# Recognition of ribonuclease M5 by a helical minibinder

A tyrosine projected from a helix of archaeal ribonuclease M5, in a site that also offered a proline-bearing loop and several lysines and arginines.

Target sequence: MLVKGDNFPLTRKDVIDEIIRVNKLVIVEGQKDVSKLKKFGIFNVEQISRMPLYSFAEKIAKNHREVIILTDNDKAGSKLYSKLKKEFLRLGVTTDGSFRKHLAKLGISHVEGL

Starting binder, 63 residues: QGLTLEELKASLARFLRRMERLIGEAFARVKREGSDESLEHYLRMVDESAAMYRRMKAEIAAQ

Computed backbone of the complex, before any changes:
Amino acid sequence: MLVKGDNFPLTRKDVIDEIIRVNKLVIVEGQKDVSKLKKFGIFNVEQISRMPLYSFAEKIAKNHREVIILTDNDKAGSKLYSKLKKEFLRLGVTTDGSFRKHLAKLGISHVEGL
Amino acid sequence: QGLTLEELKASLARFLRRMERLIGEAFARVKREGSDESLEHYLRMVDESAAMYRRMKAEIAAQ
């Protein structure tokens, strides 16, 4: 995961580099987030579609066993995170929220703000 | 007596198209308004429709 451990400050670059290294599907809220991540070289990205979250999660589960969830660290993004995590758990897909948490520690509450 | 597998699949497809429209509009309202009310409405629609979705999926799987 993030290899510097809890004792070291993690930079924005460290988080981005680790996302690239692990190459798991990254789920974001919207197209602006997709565009931002592409500028950093993160192309394995999917935005939450307008379809119901349970259908979206099933679509993702067809081709992915692990995902990174990068919804915004606000009330709506946190609710989306929780619901997506539950749907993925139901489908046997492993979710990773650690990148979202680390970005928040760096004062980055949304992907668009990178 | 009951619905055929094809009828069940067609029924699920119609349900999903309807839910995508209705829930999609609710999600757009959340992004537009950002209010607690709009978020609660959206989340309720997702939760209530999920129960029906799972029931329909289970019925199809039992065929």

All structures and outcomes described here were computed by a structure prediction model, and none was tested experimentally.

Initially, the binder's first helix lay against target residues Arg50 to Pro52, while its second ran from target Lys75 past Tyr54 to Glu58. Each step mutated the parent sequence, the best design so far, and was compared with it.

## 1. Positions 15, 20 and 57

Phenylalanine 15 to isoleucine, glutamate 20 to proline and lysine 57 to glutamine gave a large predicted loss. Binder Glu20 had rested on target Met51 and Pro52, and binder Lys57 had paired with target Glu58. The variant could not be placed reliably; a proline-strained helix or the missing salt bridge may have contributed.

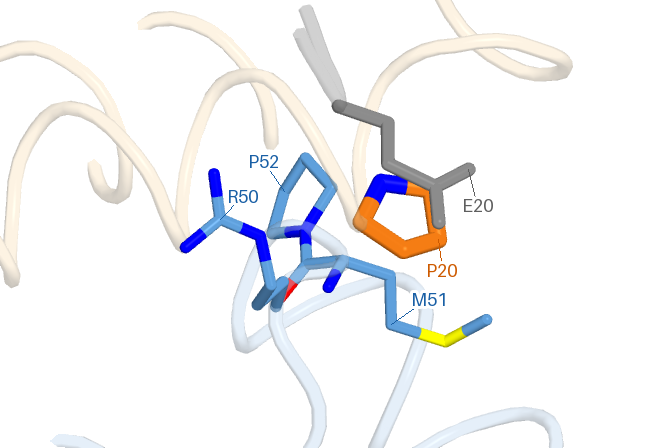
Glutamate 20 (gray) to proline (orange), overlaid on the parent pose beside target Arg50, Met51 and Pro52 (blue). In every panel, a dashed line is a polar contact in that particular model; a bond that most other predictions lack is treated as absent in the text.

## 2. Positions 20, 36 and 54

Glutamate 20 to leucine, aspartate 36 to asparagine and arginine 54 to asparagine brought a large predicted loss. Binder Arg54 had sat near the like-charged target Arg90, but removing that repulsion came with removing the charge that bridged binder Asp36 to target Lys75. No dependable complex emerged.

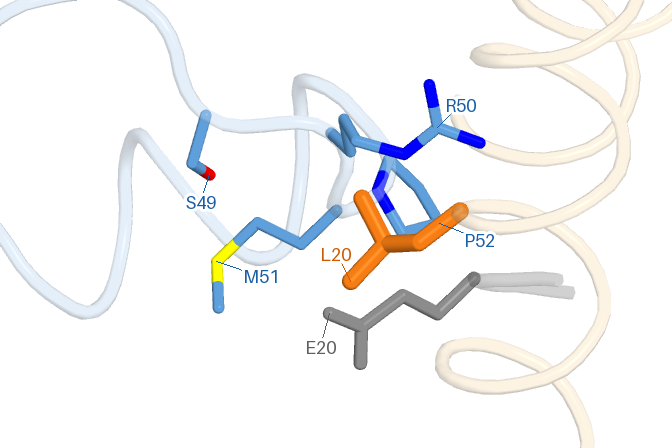
Glutamate 20 to leucine, overlaid on the parent pose near target Met51 and Pro52.

## 3. Position 46

Valine 46 to lysine alone caused a large predicted loss. The valine had touched target Tyr54 at the middle of the interface, and the variant's placement was uncertain. A long, positive side chain probably fitted poorly so near target Lys83.

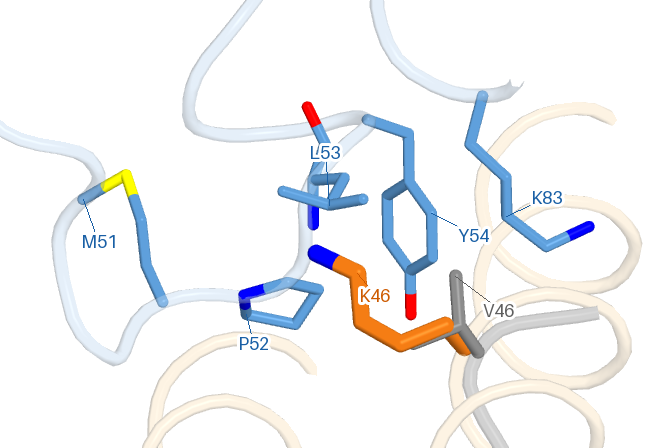
Valine 46 to lysine, overlaid on the parent pose near target Tyr54 and Lys83.

## 4. Position 24

Glycine 24 to asparagine produced a predicted loss. The glycine had made a backbone hydrogen bond to target Arg50. Without a trustworthy model of the new complex, the cause remained unclear.

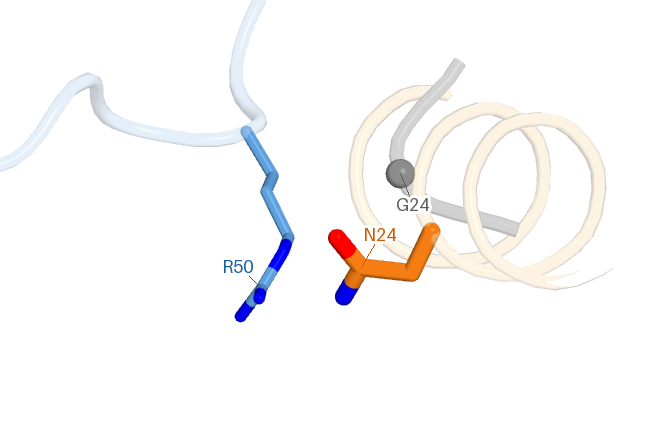
Glycine 24 to asparagine beside target Arg50.

## 5. Positions 23, 39 and 46

With isoleucine 23 to valine, leucine 39 to valine and valine 46 to isoleucine, the predicted loss was large. The original residues had met target Pro52, the Lys75 and Ala76 pair, and Tyr54, respectively. The variant found no reliable position despite staying hydrophobic, suggesting that shape mattered.

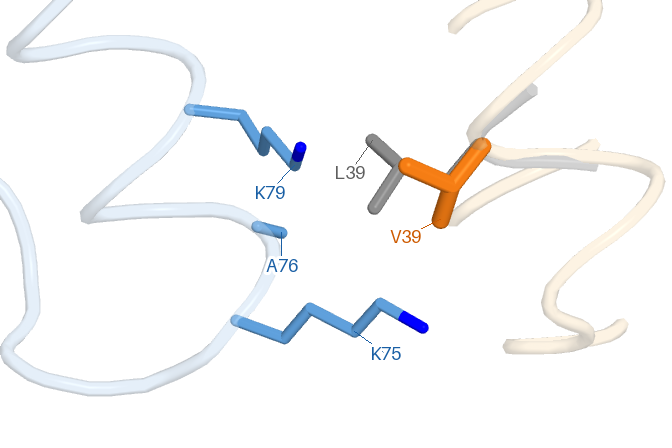
Leucine 39 to valine, overlaid on the parent pose near target Lys75 and Ala76.

## 6. Positions 25, 42 and 50

Glutamate 25 to aspartate, tyrosine 42 to methionine and alanine 50 to serine ended in a large predicted loss. Binder Tyr42 had covered target Leu80, and binder Ala50 had adjoined target Tyr54. Either contact may have suffered, but the new arrangement was too uncertain to tell.

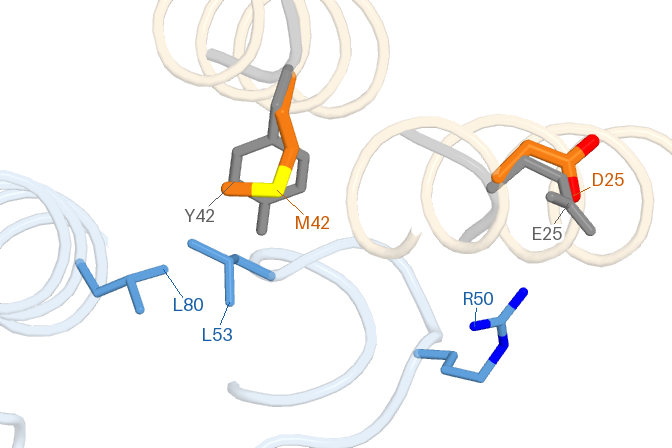
Tyrosine 42 to methionine and glutamate 25 to aspartate, overlaid on the parent pose near target Leu80 and Arg50.

## 7. Positions 19, 46 and 59

Methionine 19 to glutamine, valine 46 to glutamine and glutamate 59 to alanine yielded a large predicted gain, and all were carried forward. Where valine had touched target Tyr54, binder Gln46 lay against target Pro52 and Leu53 and hydrogen-bonded to the latter's backbone. Binder Leu16 also settled onto target Tyr54.

Binder position 19 still only grazed the target and 59 made no lasting contact, so Gln46 seemed the likeliest contributor, though it was not tested alone. An amide can satisfy an exposed backbone group, as valine cannot.

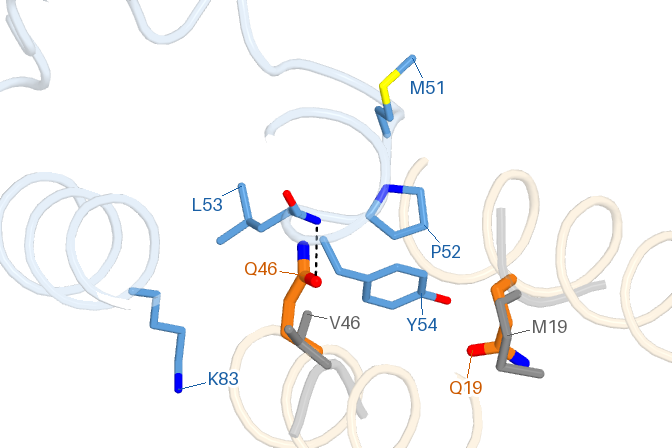
Valine 46 to glutamine and methionine 19 to glutamine near target Pro52, Leu53 and Tyr54.

## 8. Positions 46, 47 and 50

Glutamine 46 to arginine, aspartate 47 to asparagine and alanine 50 to tryptophan led to a large predicted loss. These mutations replaced the partner of the target Leu53 backbone, neutralized the partner of target Lys83 and added bulk beside target Tyr54. No convincing complex remained to separate their effects.

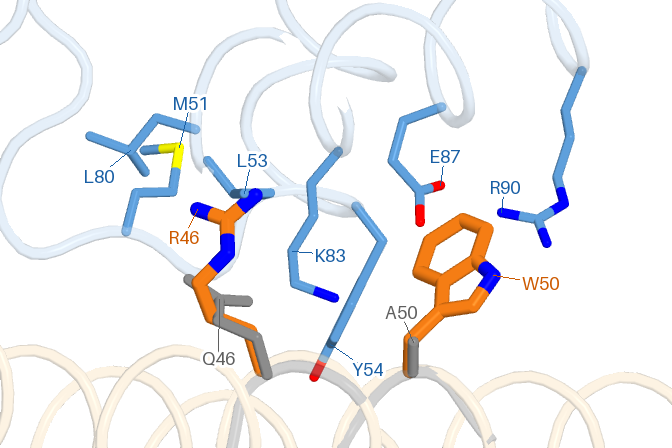
Glutamine 46 to arginine and alanine 50 to tryptophan, overlaid on the parent pose near target Leu53 and Tyr54.

## 9. Positions 31, 46 and 50

After lysine 31 to arginine, glutamine 46 to methionine and alanine 50 to isoleucine came a large predicted loss. Placement was unreliable. Arginine kept the charge that had paired with target Glu29, but methionine lacked glutamine's amide, and isoleucine may have crowded target Tyr54.

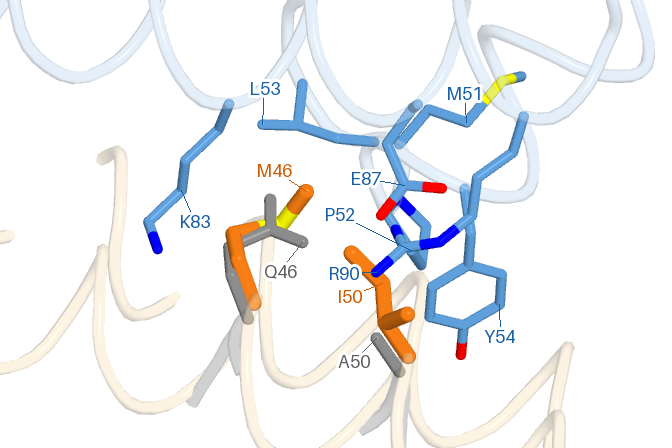
Glutamine 46 to methionine and alanine 50 to isoleucine, overlaid on the parent pose near target Leu53 and Tyr54.

## 10. Positions 2, 19 and 24

Glycine 2 to serine, glutamine 19 to glutamate and glycine 24 to serine left the prediction essentially unchanged, and the parent sequence stood. Binder Ser24 leaned more fully on target Arg50, while binder position 19 stayed peripheral and 2 had no stable partner.

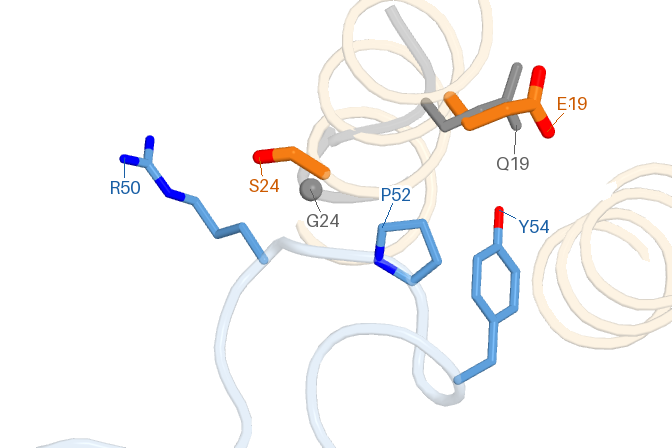
Glycine 24 to serine and glutamine 19 to glutamate near target Arg50, Pro52 and Tyr54.

## 11. Positions 43, 49 and 54

Leucine 43 to aspartate, serine 49 to tryptophan and arginine 54 to tyrosine together meant a large predicted loss. The aspartate formed a salt bridge with target Lys83 but left Lys79, and the tryptophan lacked serine's hydrogen bond to target Tyr54. These changes apparently outweighed any benefit from the new tyrosine's hydrogen bond to target Glu87.

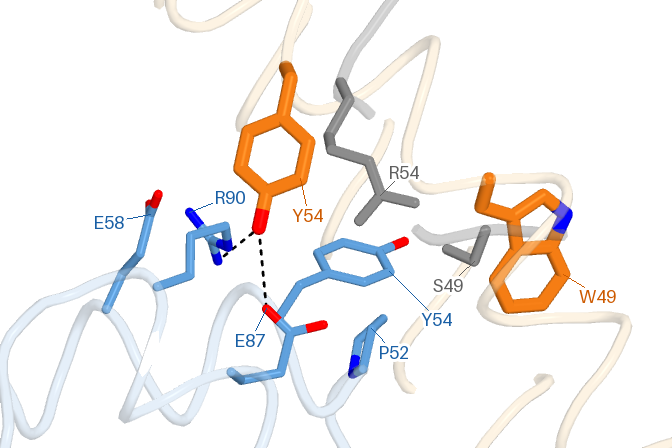
Arginine 54 to tyrosine and serine 49 to tryptophan near target Tyr54, Glu87 and Arg90.

## 12. Positions 30, 39 and 46

Valine 30 to glycine, leucine 39 to isoleucine and glutamine 46 to glutamate were predicted to be about neutral and were not kept. Binder Glu46 preserved the hydrogen bond to the target Leu53 backbone, suggesting that an accepting oxygen was what counted. Binder Ile39 held target Ala76 but not Lys75, and binder Glu40 paired with target Lys79.

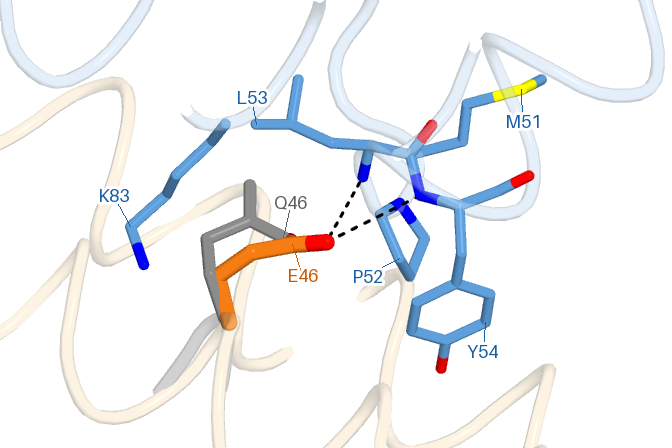
Glutamine 46 to glutamate near target Pro52, Leu53 and Lys83.

## 13. Position 43

Leucine 43 to tyrosine incurred a large predicted loss. The ring kept leucine's contacts with target Lys79 and Lys83, reached Leu80 and hydrogen-bonded to the Ala76 backbone. However, binder Asp36 and Leu39 both lost hold of target Lys75, so the extra bulk perhaps displaced its neighbors.

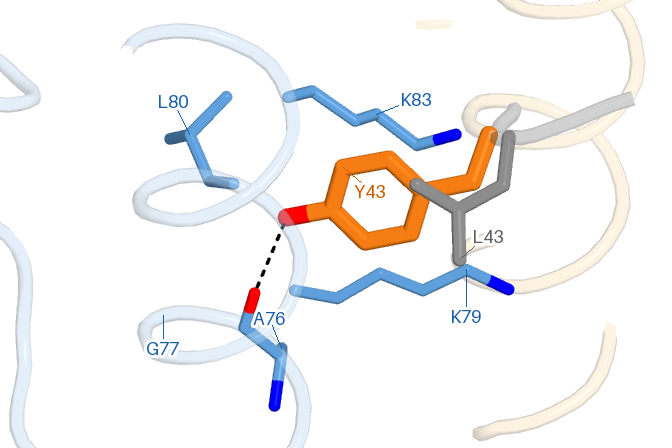
Leucine 43 to tyrosine among target Ala76, Lys79, Leu80 and Lys83.

## 14. Position 46

For glutamine 46 to threonine, a large loss was predicted. Threonine still touched target Leu53 but gave up both the bond to its backbone and contact with target Pro52. Polarity alone seemed insufficient, probably because the hydroxyl could not reach.

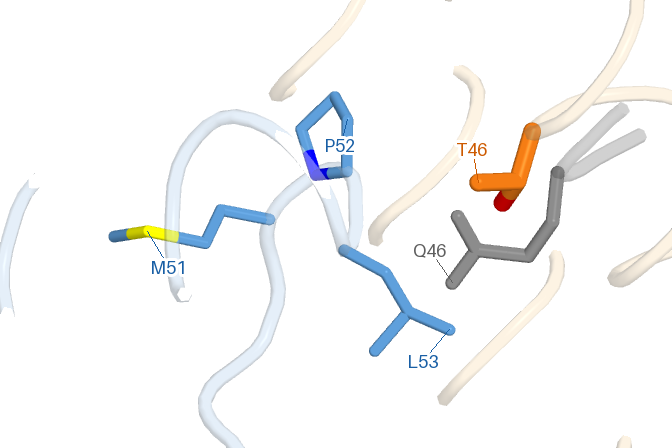
Glutamine 46 to threonine beside target Met51, Pro52 and Leu53.

## 15. Positions 19, 20 and 53

Glutamine 19 to arginine, glutamate 20 to valine and tyrosine 53 to asparagine resulted in a large predicted loss. Binder position 20 switched from target Pro52 to Arg50, and binder Asn53 lacked tyrosine's hydrogen bond to target Glu58. Binder Leu16 and Ser49 both left target Tyr54, suggesting a wider shift.

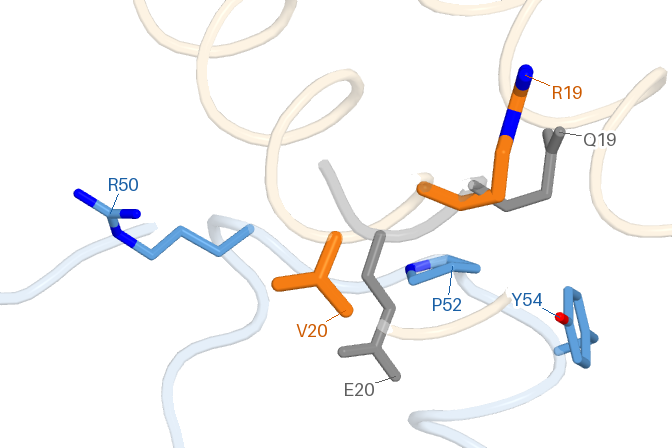
Glutamate 20 to valine and glutamine 19 to arginine near target Arg50, Pro52 and Tyr54.

## 16. Positions 15, 24 and 42

Phenylalanine 15 to leucine, glycine 24 to asparagine and tyrosine 42 to phenylalanine registered a large predicted loss. Binder Ile23, Asn24, Phe27 and Phe42 all gained contact with target Met51, so the contacts did not readily explain the result. Binder Asn24 had, however, been unfavorable alone in step 4.

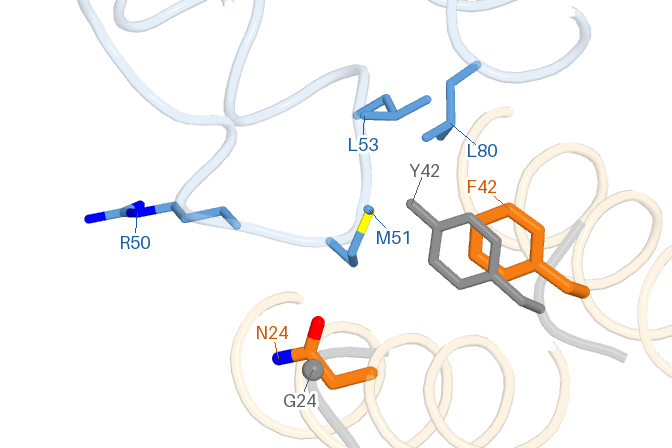
Tyrosine 42 to phenylalanine and glycine 24 to asparagine near target Arg50, Met51 and Leu80.

## 17. Position 54

Arginine 54 to tyrosine, by itself, delivered a predicted gain and entered the parent sequence. The arginine had pressed a positive charge against target Arg90. The neutral ring lay against target Tyr54, Glu87 and Arg90 and hydrogen-bonded to Glu87, plausibly relieving repulsion while adding packing. Its companions in step 11 had apparently masked a useful mutation.

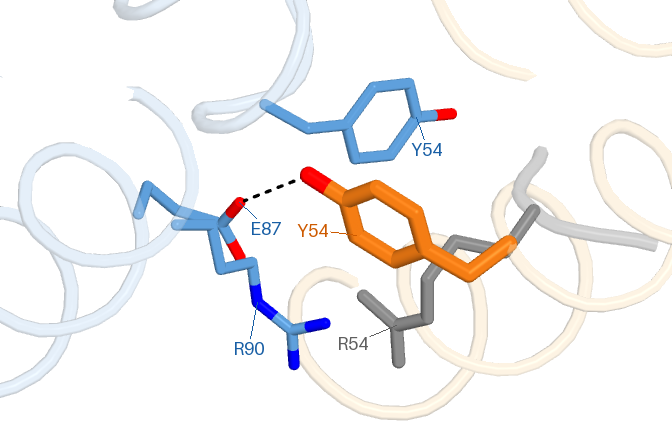
Binder arginine 54 to tyrosine among target Tyr54, Glu87 and Arg90.

## 18. Positions 1, 16 and 46

Glutamine 1 to asparagine, leucine 16 to glutamine and glutamine 46 to asparagine made for a predicted gain and were retained. The shorter binder Asn46 still bonded to the target Leu53 backbone, while binder Glu20, Phe27 and Tyr42 picked up target Pro52, Ile48 and Leu53, respectively. Binder position 16 left target Tyr54, and binder Tyr54 lost its bond to target Glu87. The helices may have seated better, but no single mutation could be credited.

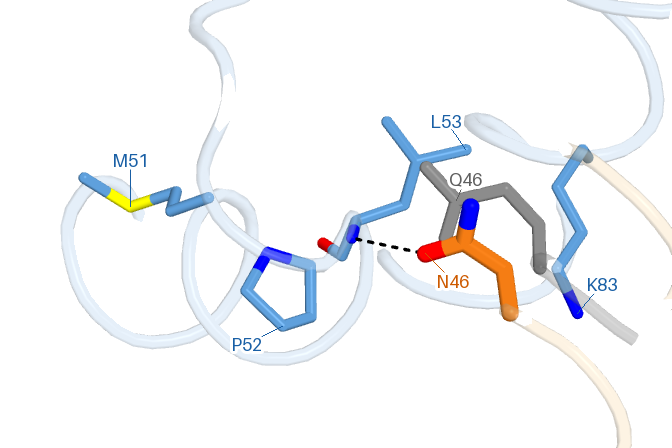
Glutamine 46 to asparagine near target Pro52 and Leu53.

## 19. Positions 42, 49 and 54

Tyrosine 42 to glutamate, serine 49 to alanine and tyrosine 54 to glutamate gave a large predicted loss. Binder position 42 lost contact with target Leu53, and binder Ala49 had no hydroxyl to bond with target Tyr54. A new salt bridge from binder Glu54 to target Arg90 evidently did not compensate.

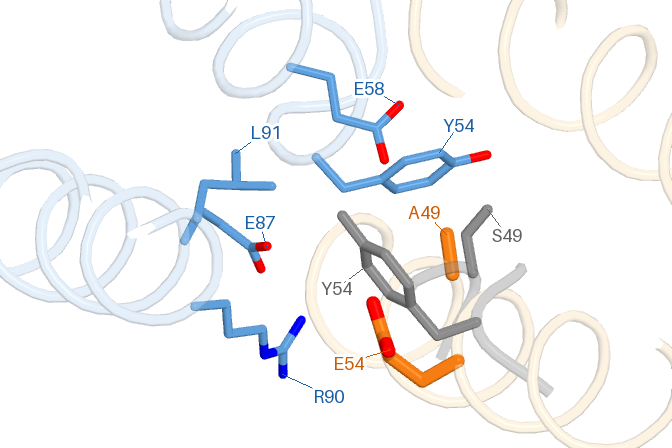
Binder tyrosine 54 to glutamate and serine 49 to alanine near target Tyr54, Glu58 and Arg90.

## What the target wanted from a binder

The best design came from step 18 and represented a large predicted gain over the start. It carried Asn1, Gln16, Gln19, Asn46, Tyr54 and Ala59.

Final sequence: NGLTLEELKASLARFQRRQERLIGEAFARVKREGSDESLEHYLRMNDESAAMYYRMKAAIAAQ

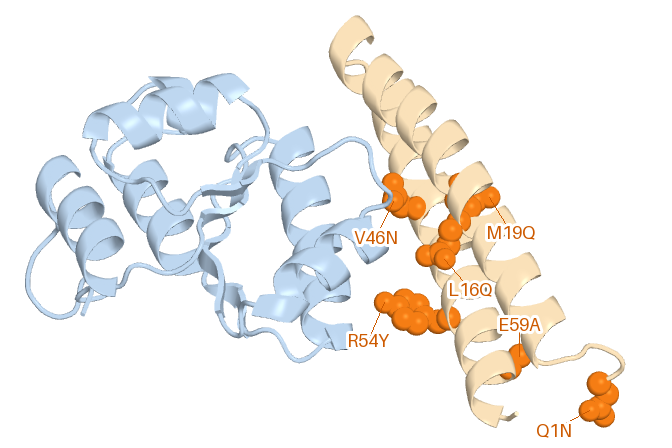
The final complex, with the target pale blue, the binder pale orange and side chains differing from the start as orange spheres.

The predictions favored a side chain at binder position 46 that could hydrogen-bond to the target Leu53 backbone: asparagine, glutamine or glutamate. At binder position 54, they preferred tyrosine to arginine beside target Arg90. Target Tyr54 was held by the binder's Ser49 hydroxyl, small Ala50 and aromatic Tyr53, although these were only mutated in combinations.

Binder Ile23, Phe27, Leu39, Tyr42 and Leu43 supplied hydrophobic packing, with a small residue at 24 beside target Arg50. Acidic binder residues Asp36, Glu40 and Asp47 matched target Lys75, Lys79 and Lys83, and binder Lys57 matched target Glu58.

Single mutations argued against lysine or threonine at binder position 46, tyrosine at 43 and asparagine at 24. More broadly, the predictions disfavored variants that gave up the hydrogen bonds to target Leu53 or Tyr54, even when new salt bridges appeared elsewhere.